# Fitting an antibody to a Pseudomonas lysozyme inhibitor domain

How can one binder suit a surface that mixes oily side chains, charges of both signs and exposed loop backbone? Nonpolar groups favor burial, while polar groups need partners to replace the water they lose. This is the problem posed by our site on a C-type lysozyme inhibitor domain-containing protein from Pseudomonas.

Target sequence: MRLYGVTLTLLALLGGCVSQPGGAPWTHWVCDGDIDLHWRHVDGAADQVEVRLEATERVYQLNRQEVGSGTFYTDGQLAFHSKGKQGLVYWAQTDELIGRGCKAPGK

Starting antibody Fv: VH: EVTLKESGPALVKPTQTLTLTCTFSGFLLATSINQAGWIRQPPGKALEWLANIESDDEKVYNPSLKNRLTISKDTSKNQVVLTMTNMDPVDTATYYCARLILGYMDVWGQGTMVTVSS VL: DIQMTQSPSSLSASVGDRVTITCLASEDIILLLAWYQQKPGKAPKLLIIAAKYLESGVPSRFSGSGSGTDYTLTISSLQPEDFATYYCQQIKALPSTFGGGTKVEIK

A model of the two together, with the target as the first chain:
Amino acid sequence: MRLYGVTLTLLALLGGCVSQPGGAPWTHWVCDGDIDLHWRHVDGAADQVEVRLEATERVYQLNRQEVGSGTFYTDGQLAFHSKGKQGLVYWAQTDELIGRGCKAPGK
Amino acid sequence: EVTLKESGPALVKPTQTLTLTCTFSGFLLATSINQAGWIRQPPGKALEWLANIESDDEKVYNPSLKNRLTISKDTSKNQVVLTMTNMDPVDTATYYCARLILGYMDVWGQGTMVTVSS
Amino acid sequence: DIQMTQSPSSLSASVGDRVTITCLASEDIILLLAWYQQKPGKAPKLLIIAAKYLESGVPSRFSGSGSGTDYTLTISSLQPEDFATYYCQQIKALPSTFGGGTKVEIK
Repeated sequence: MRLYGVTLTLLALLGGCVSQPGGAPWTHWVCDGDIDLHWRHVDGAADQVEVRLEATERVYQLNRQEVGSGTFYTDGQLAFHSKGKQGLVYWAQTDELIGRGCKAPGK
Repeated sequence: EVTLKESGPALVKPTQTLTLTCTFSGFLLATSINQAGWIRQPPGKALEWLANIESDDEKVYNPSLKNRLTISKDTSKNQVVLTMTNMDPVDTATYYCARLILGYMDVWGQGTMVTVSS
Repeated sequence: DIQMTQSPSSLSASVGDRVTITCLASEDIILLLAWYQQKPGKAPKLLIIAAKYLESGVPSRFSGSGSGTDYTLTISSLQPEDFATYYCQQIKALPSTFGGGTKVEIK
């Protein structure tokens, strides 16, 4: 009789410890000048990506726009232009480039 | 240092097929994530984009010339090849190959002048 | 097709002058614009990507600006080696198209 109660308590504790993950895994790219860029597709929104910049610790949600070469994402503030395994990231409202030559580390 | 060089005939007769070859040096097409493309410039006129080939072999053509153009890649020779059928005197131009990064043409060949006449 | 109207078609200026070249797109190209320099008998050379970012080795007297449909290349202090024809290119849509060029002549 006592062993039954302990077993139920252990199962409840295991079930209660599972937290929702923070989303899909981040893709890590390194740009010229050793600038780190992390990005991922948004679940359920095929035309959106999230971009994380090391310097700001912000997560930017960017929307896809159709372009002739590669894929272009922006929220009007940050722009991320990717093609295959390379990319370019910059501030769309200023003259400030964040990173060019962005690609997987060691490539 | 990356360099590109176009090769092919300087003179082509109307209706013939033009074949141009772009040879890459200092850069391996087999391992590259970049694109390659062809651009032409008639004497004294603006540049006209012709075709691109992607690292994964996807091909994109100028729609106005699509039925006349074929682009291919020979990674064993480190070359990109353009074929253009049914040549006409209006196709007289300097033909350039280029390396592309995100659609920007960051390295160009020296160009090769192709004259189309009888 | 996106048409690029470049002006002026030619200009003459003295060494040290500020030179401005305009490129007008027939629709919004969202900063997806390049500038090229072409000297007589030579291939074009890439100067600027994403409307405003200088390629490596390009002198700082060159600058790009603009947004939407209106873009400008500026040479702040013209040098003798800047005698060339300048072209803009949109990469927003296929076919990628070039402006008609601006020939800069040094007096």

All structures and changes in binding here are predicted, not measured. Binder residues carry the label VH or VL, and numbering is sequential along each chain. Each design is built from and compared with the running best, initially the starting Fv.

## Design 1

VL L32I with VL A93S: keep or toss?

Prediction: Toss; binding worsens.

VL L32, in CDR-L1, rests against target V67 and F72, while VL A93 only grazes target G68. The variant has no reliable pose. Isoleucine branches closer to the backbone and may fit that nonpolar patch less well, though the serine could also matter.

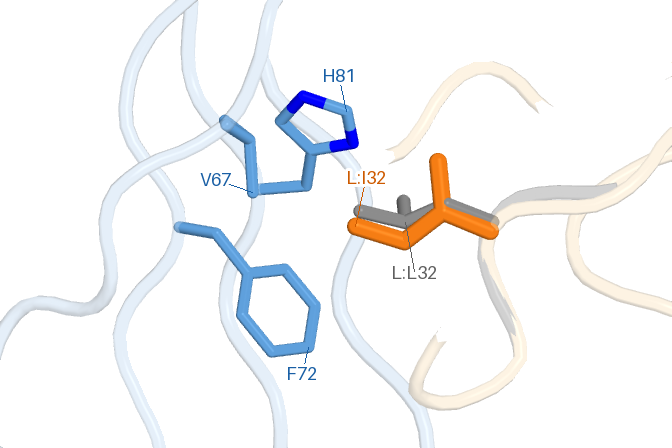
VL L32I beside target V67, F72 and H81, with the old side chain gray, the new one orange and target residues blue. These views use one predicted model apiece and draw its polar contacts as dashes; the discussion ignores those that don't recur across predictions.

## Design 2

Would you expect VH E54L with VL L94Y to help engage the target?

Prediction: No, they should greatly hinder engagement.

VH E54 forms a salt bridge with target K83, and VL L94 lies against target G68. The new contacts are uncertain, but leucine cannot pair with a charge, which is one plausible cost. Neither mutation is kept.

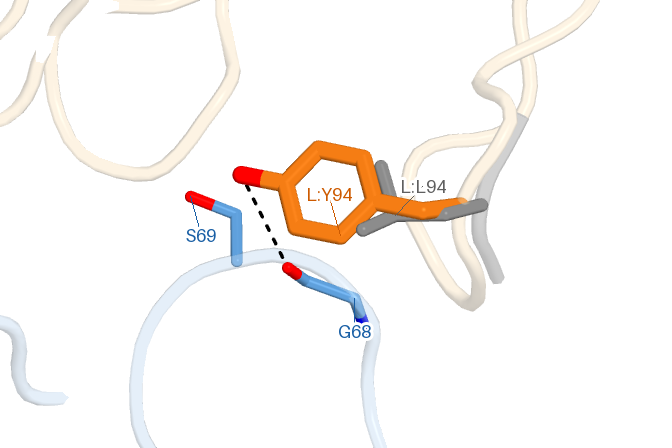
VL L94Y near target G68 and S69.

## Design 3

Could VH L102P with VL L94F boost affinity?

Prediction: No, binding likely falls sharply.

VH L102, in CDR-H3, nestles against target strand residues H81, S82, K83 and L88. Proline may shrink that contact and bend the loop. With no dependable pose, its effect cannot be separated from that of the added ring at VL 94.

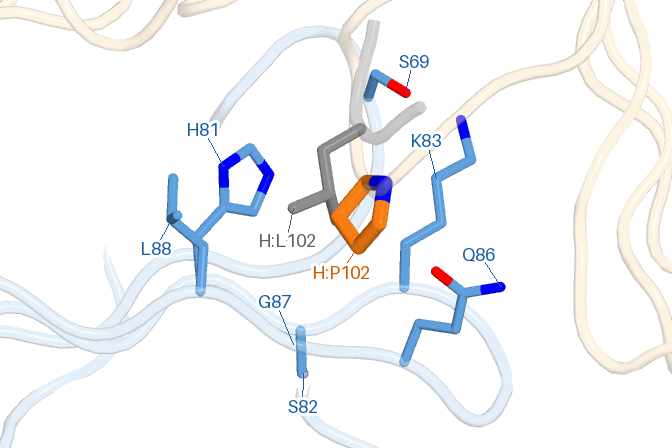
VH L102P among target H81, S82, K83 and L88.

## Design 4

How would you characterize the effect of VH E54N with VL L31E?

Prediction: Strongly unfavorable; binding suffers.

Asparagine removes the charge that pairs with target K83, while glutamate adds one where VL L31 touches target A92. The model cannot place this variant confidently. A second setback on neutralizing VH 54 suggests that its charge matters.

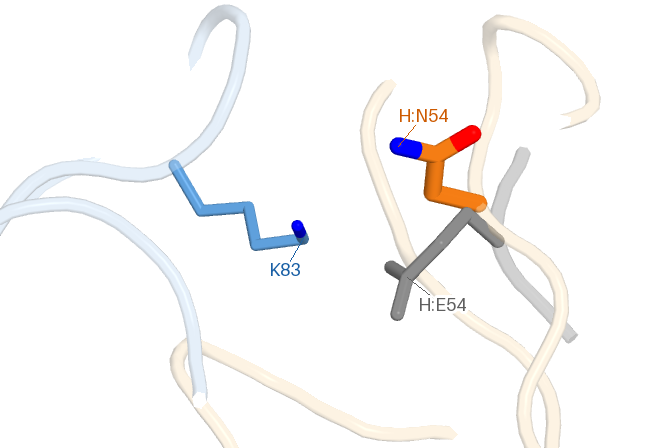
VH E54N beside target K83.

## Design 5

Do VH L102N and VL L32K make the binder less effective?

Prediction: Yes, far less effective.

Both leucines cover nonpolar surface, including target L88 for VH L102 and target V67 and F72 for VL L32. No trustworthy pose emerges, but burying an amide and a charge there is probably costly.

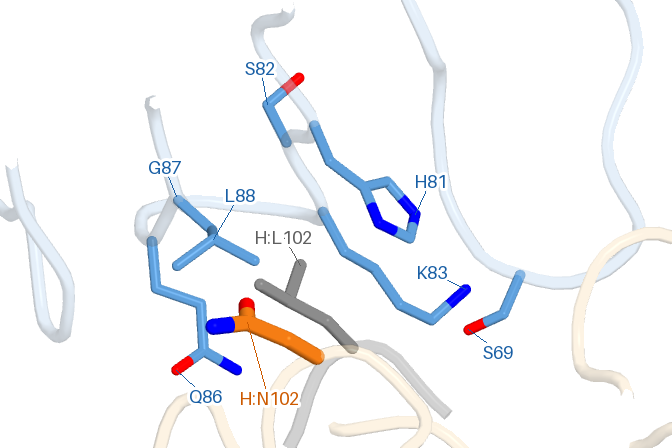
VH L102N, laid onto the earlier design's pose, near target H81, K83 and L88.

## Design 6

Do VL L54R and VL I91G raise binding?

Prediction: They don't; they lower it greatly.

VL L54 only brushes target R100, as VL I91 does target G68, S69 and H81. These faint contacts do not explain the loss, and the new pose is uncertain. Charge repulsion or a loosened CDR-L3 might contribute.

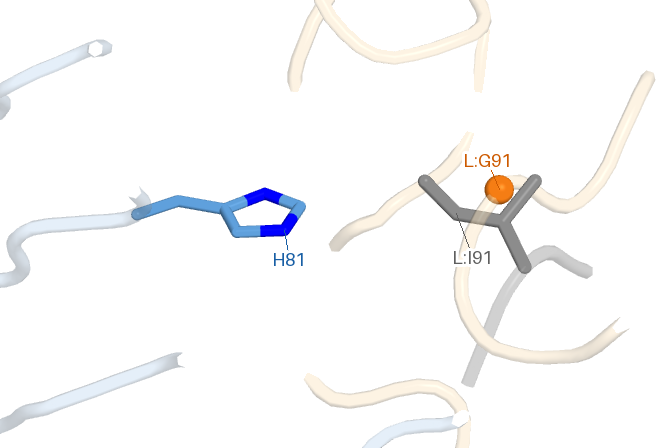
VL I91G near target H81.

## Design 7

VH L102T with VL I30V: keep or toss?

Prediction: Toss; binding worsens severely.

Both side chains shorten, VH 102 at the target strands and VL 30 where isoleucine meets target Q65 and F72. Lost packing is a reasonable inference, although no reliable structure confirms it.

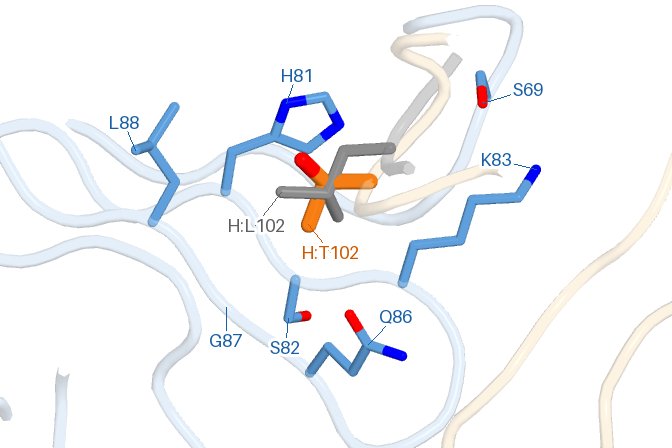
VH L102T beside target H81, S82, K83 and L88.

## Design 8

Would you expect VH G103I with VL A93L to help engagement?

Prediction: No, engagement seems about the same.

VH 103 trades a backbone hydrogen bond to target S69 for packing against S69 and H81. VL 93 goes from grazing target G68 to resting on V67, and VH L102 picks up target Q86. The added packing may simply offset the lost bond. The starting Fv remains the running best.

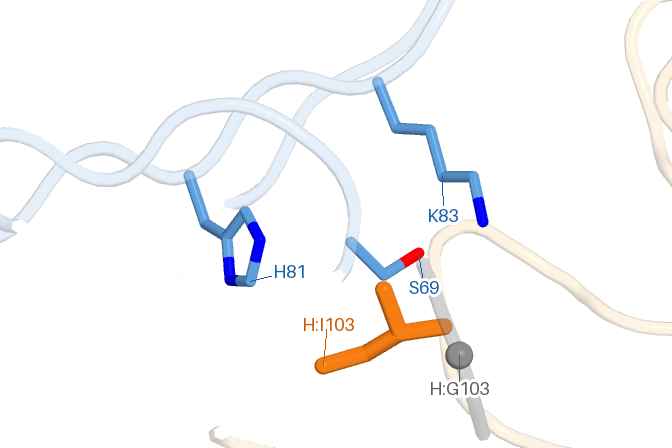
VH G103I near target S69, H81 and K83.

## Design 9

Could VH L102G with VL I49M strengthen binding?

Prediction: No, they likely weaken it greatly.

VH L102 and the framework residue VL I49 both touch target L88. Removing one side chain and making the other more flexible may undo this shared packing, though the variant's placement is unresolved.

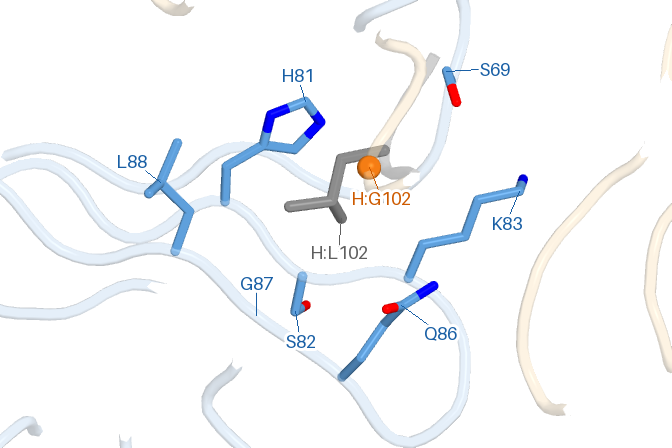
VH L102G, laid onto the earlier design's pose, near target H81, K83 and L88.

## Design 10

What is the effect of VH L102T with VL K92W?

Prediction: Very unfavorable; binding suffers.

VL K92 and target G68 share a hydrogen bond between their backbones, which tryptophan could in principle retain. There is no credible pose to check. VH L102T recurs from design 7, making it the likelier culprit, though it is not tested alone.

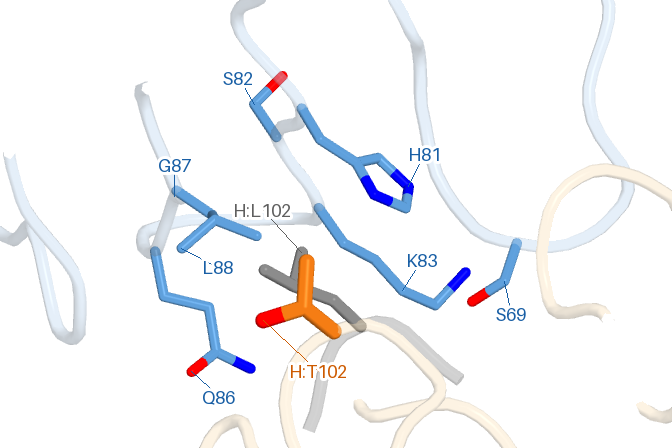
VH L102T, laid onto the earlier design's pose, beside target H81, S82 and L88.

## Design 11

Do VL A50V and VL I91T leave the binder less effective?

Prediction: Yes, much less effective.

VL A50 sits against target Y90, where valine may be too bulky. Threonine also adds polarity at VL 91, which lightly touches target G68, S69 and H81. Without a settled pose, either explanation remains open.

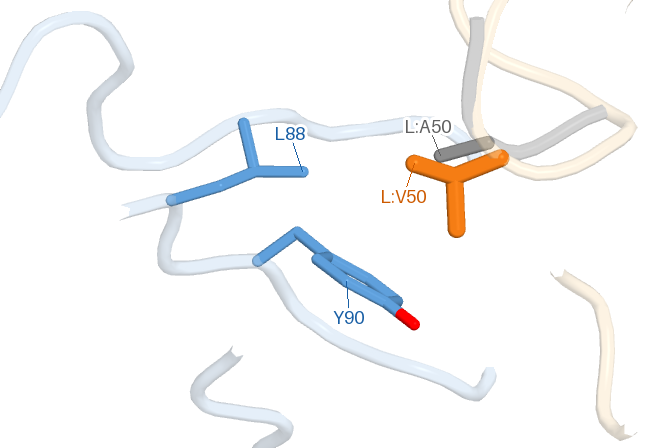
VL A50V beside target L88 and Y90.

## Design 12

Do VH G103Y and VL E55D raise binding?

Prediction: They don't; they lower it sharply.

The VH G103 backbone bonds to target S69, and VL E55 forms a salt bridge with target R100. The variant's contacts cannot be assigned. Aspartate may be too short to reach the arginine, or the tyrosine may not suit this version of the binder.

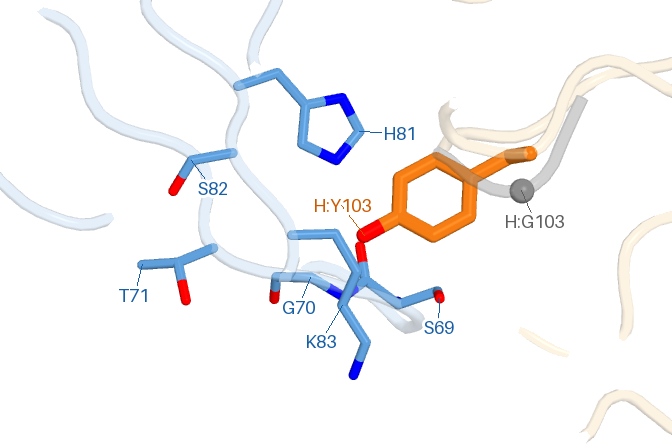
VH G103Y near target S69, G70, H81 and K83.

## Design 13

VH N34F with VL L94Q: keep or toss?

Prediction: Toss; binding weakens.

VH N34 hydrogen-bonds to target Q86, which a phenyl ring cannot replicate, and glutamine puts a polar group where VL L94 meets target G68. Either could hurt, but the modelled complex is too uncertain to tell.

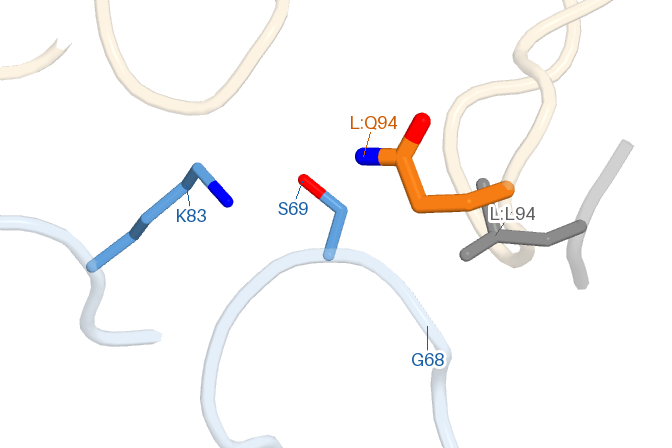
VL L94Q near target G68, S69 and K83.

## Design 14

Would you expect VL Y53F with VL S96F to help engagement?

Prediction: Yes, they should help greatly.

VL F53 retains tyrosine's packing against target Y90, D95, E96 and L97 but loses its hydrogen bonds to the W91 and E96 backbone. VL 96, previously without a steady contact, now lies against target G68, while VL L94 lets go of it. The VL L54 backbone gains a hydrogen bond to target R100.

Glycine leaves the target's backbone accessible, so a flat ring may cover it well, although neither mutation can take sole credit. Both enter the running best.

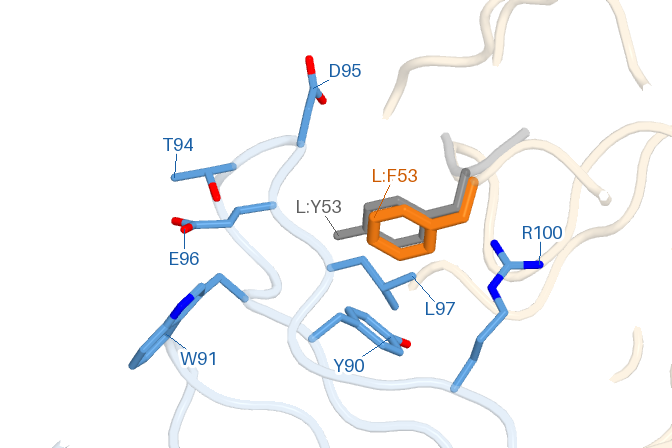
VL Y53F among target Y90, W91, D95, E96 and L97.

## Design 15

Could VL L54D with VL K92R boost affinity?

Prediction: No, binding likely stays level.

VL 54 loses its backbone hydrogen bond to target R100. VL 92 keeps its backbone bond with target G68 and exchanges packing against target V67 for a hydrogen bond to the target E66 backbone. Gains and losses appear to cancel, and design 14 remains the running best.

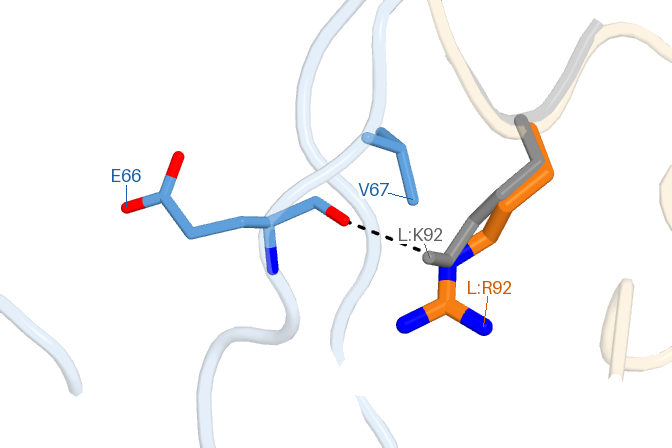
VL K92R beside target E66 and V67.

## Design 16

How would you characterize VH Q35D with VH E54D?

Prediction: Favorable; binding improves.

VH 35 already touches target K83, and as aspartate it adds a salt bridge. VH D54 keeps its own bridge to that lysine, though not glutamate's packing. At target Q86, VH I101 gains contact and VH N34 loses its hydrogen bond. Two carboxylates around one lysine plausibly outweigh the losses, and both mutations carry forward.

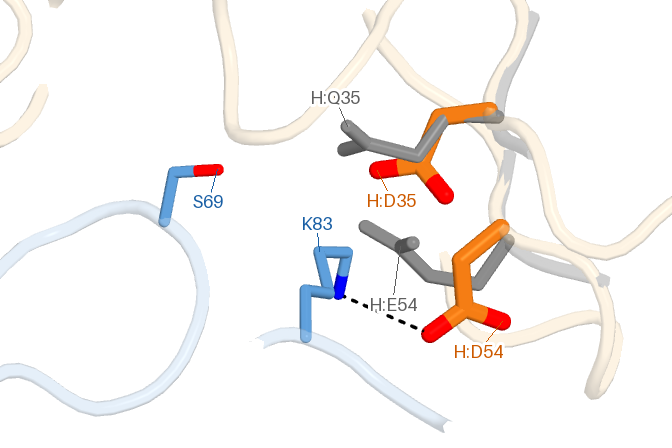
VH Q35D and VH E54D near target S69 and K83.

## Design 17

Do VH G103Y and VL L31Q make the binder less effective?

Prediction: No, more effective.

VH Y103 replaces glycine's backbone bond to target S69 with packing against S69, G70 and K83, plus a hydrogen bond to the G70 backbone. VL Q31 only skims target Y90 and A92, where leucine rested on A92.

Elsewhere, VH L102 takes over from VH I101 at target Q86 and adds a backbone hydrogen bond there. VH I33 reaches target K103, and VH D35 loses its packing against target K83 but keeps the salt bridge. Both mutations are kept.

The same tyrosine appears in design 12, so that loss may stem from VL E55D or from the different surrounding sequence.

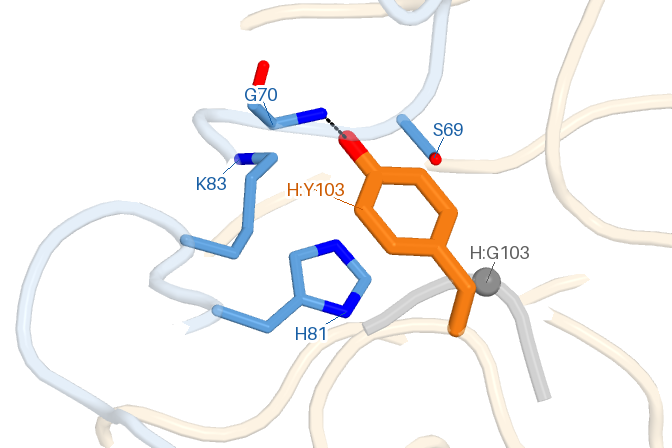
VH G103Y beside target S69, G70, H81 and K83.

## The resulting binder

Design 17 is the overall best and is predicted to bind far better than the start. It carries VH Q35D, E54D and G103Y with VL L31Q, Y53F and S96F, and its interface is modelled with confidence.

Final sequence: VH: EVTLKESGPALVKPTQTLTLTCTFSGFLLATSINDAGWIRQPPGKALEWLANIDSDDEKVYNPSLKNRLTISKDTSKNQVVLTMTNMDPVDTATYYCARLILYYMDVWGQGTMVTVSS VL: DIQMTQSPSSLSASVGDRVTITCLASEDIIQLLAWYQQKPGKAPKLLIIAAKFLESGVPSRFSGSGSGTDYTLTISSLQPEDFATYYCQQIKALPFTFGGGTKVEIK

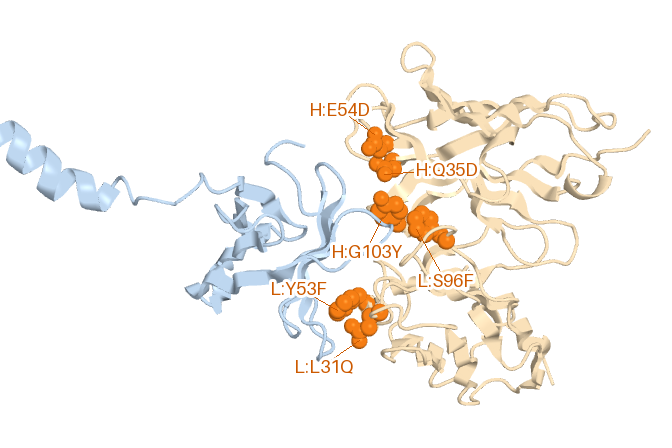
The whole final complex, with the target pale blue, the binder pale orange and side chains that differ from the start as orange spheres.

## What this target wants

The predictions favor nonpolar cover for the target's oily patches: VH L102 and VL I49 at target L88, VL I30 and L32 at target F72, and small VL A50 with aromatic VL F53 at target Y90. Along the target's G68–G70 loop, they favor rings at VL 96 and, in the final context, VH 103, alongside backbone hydrogen bonds from VL 91 and 92.

They also favor acids facing the target's basic residues: VH D35 and D54 at K83, VH D56 at K85, and VL E55 at R100.

They argue against shrinking VH L102 or making it polar, neutralizing VH 54, replacing VL L32 or I91, enlarging VL A50 and shortening VL E55. Because every mutation comes with a partner, these preferences are inferences, best supported where the pattern repeats, as at VH 102 and VH 54.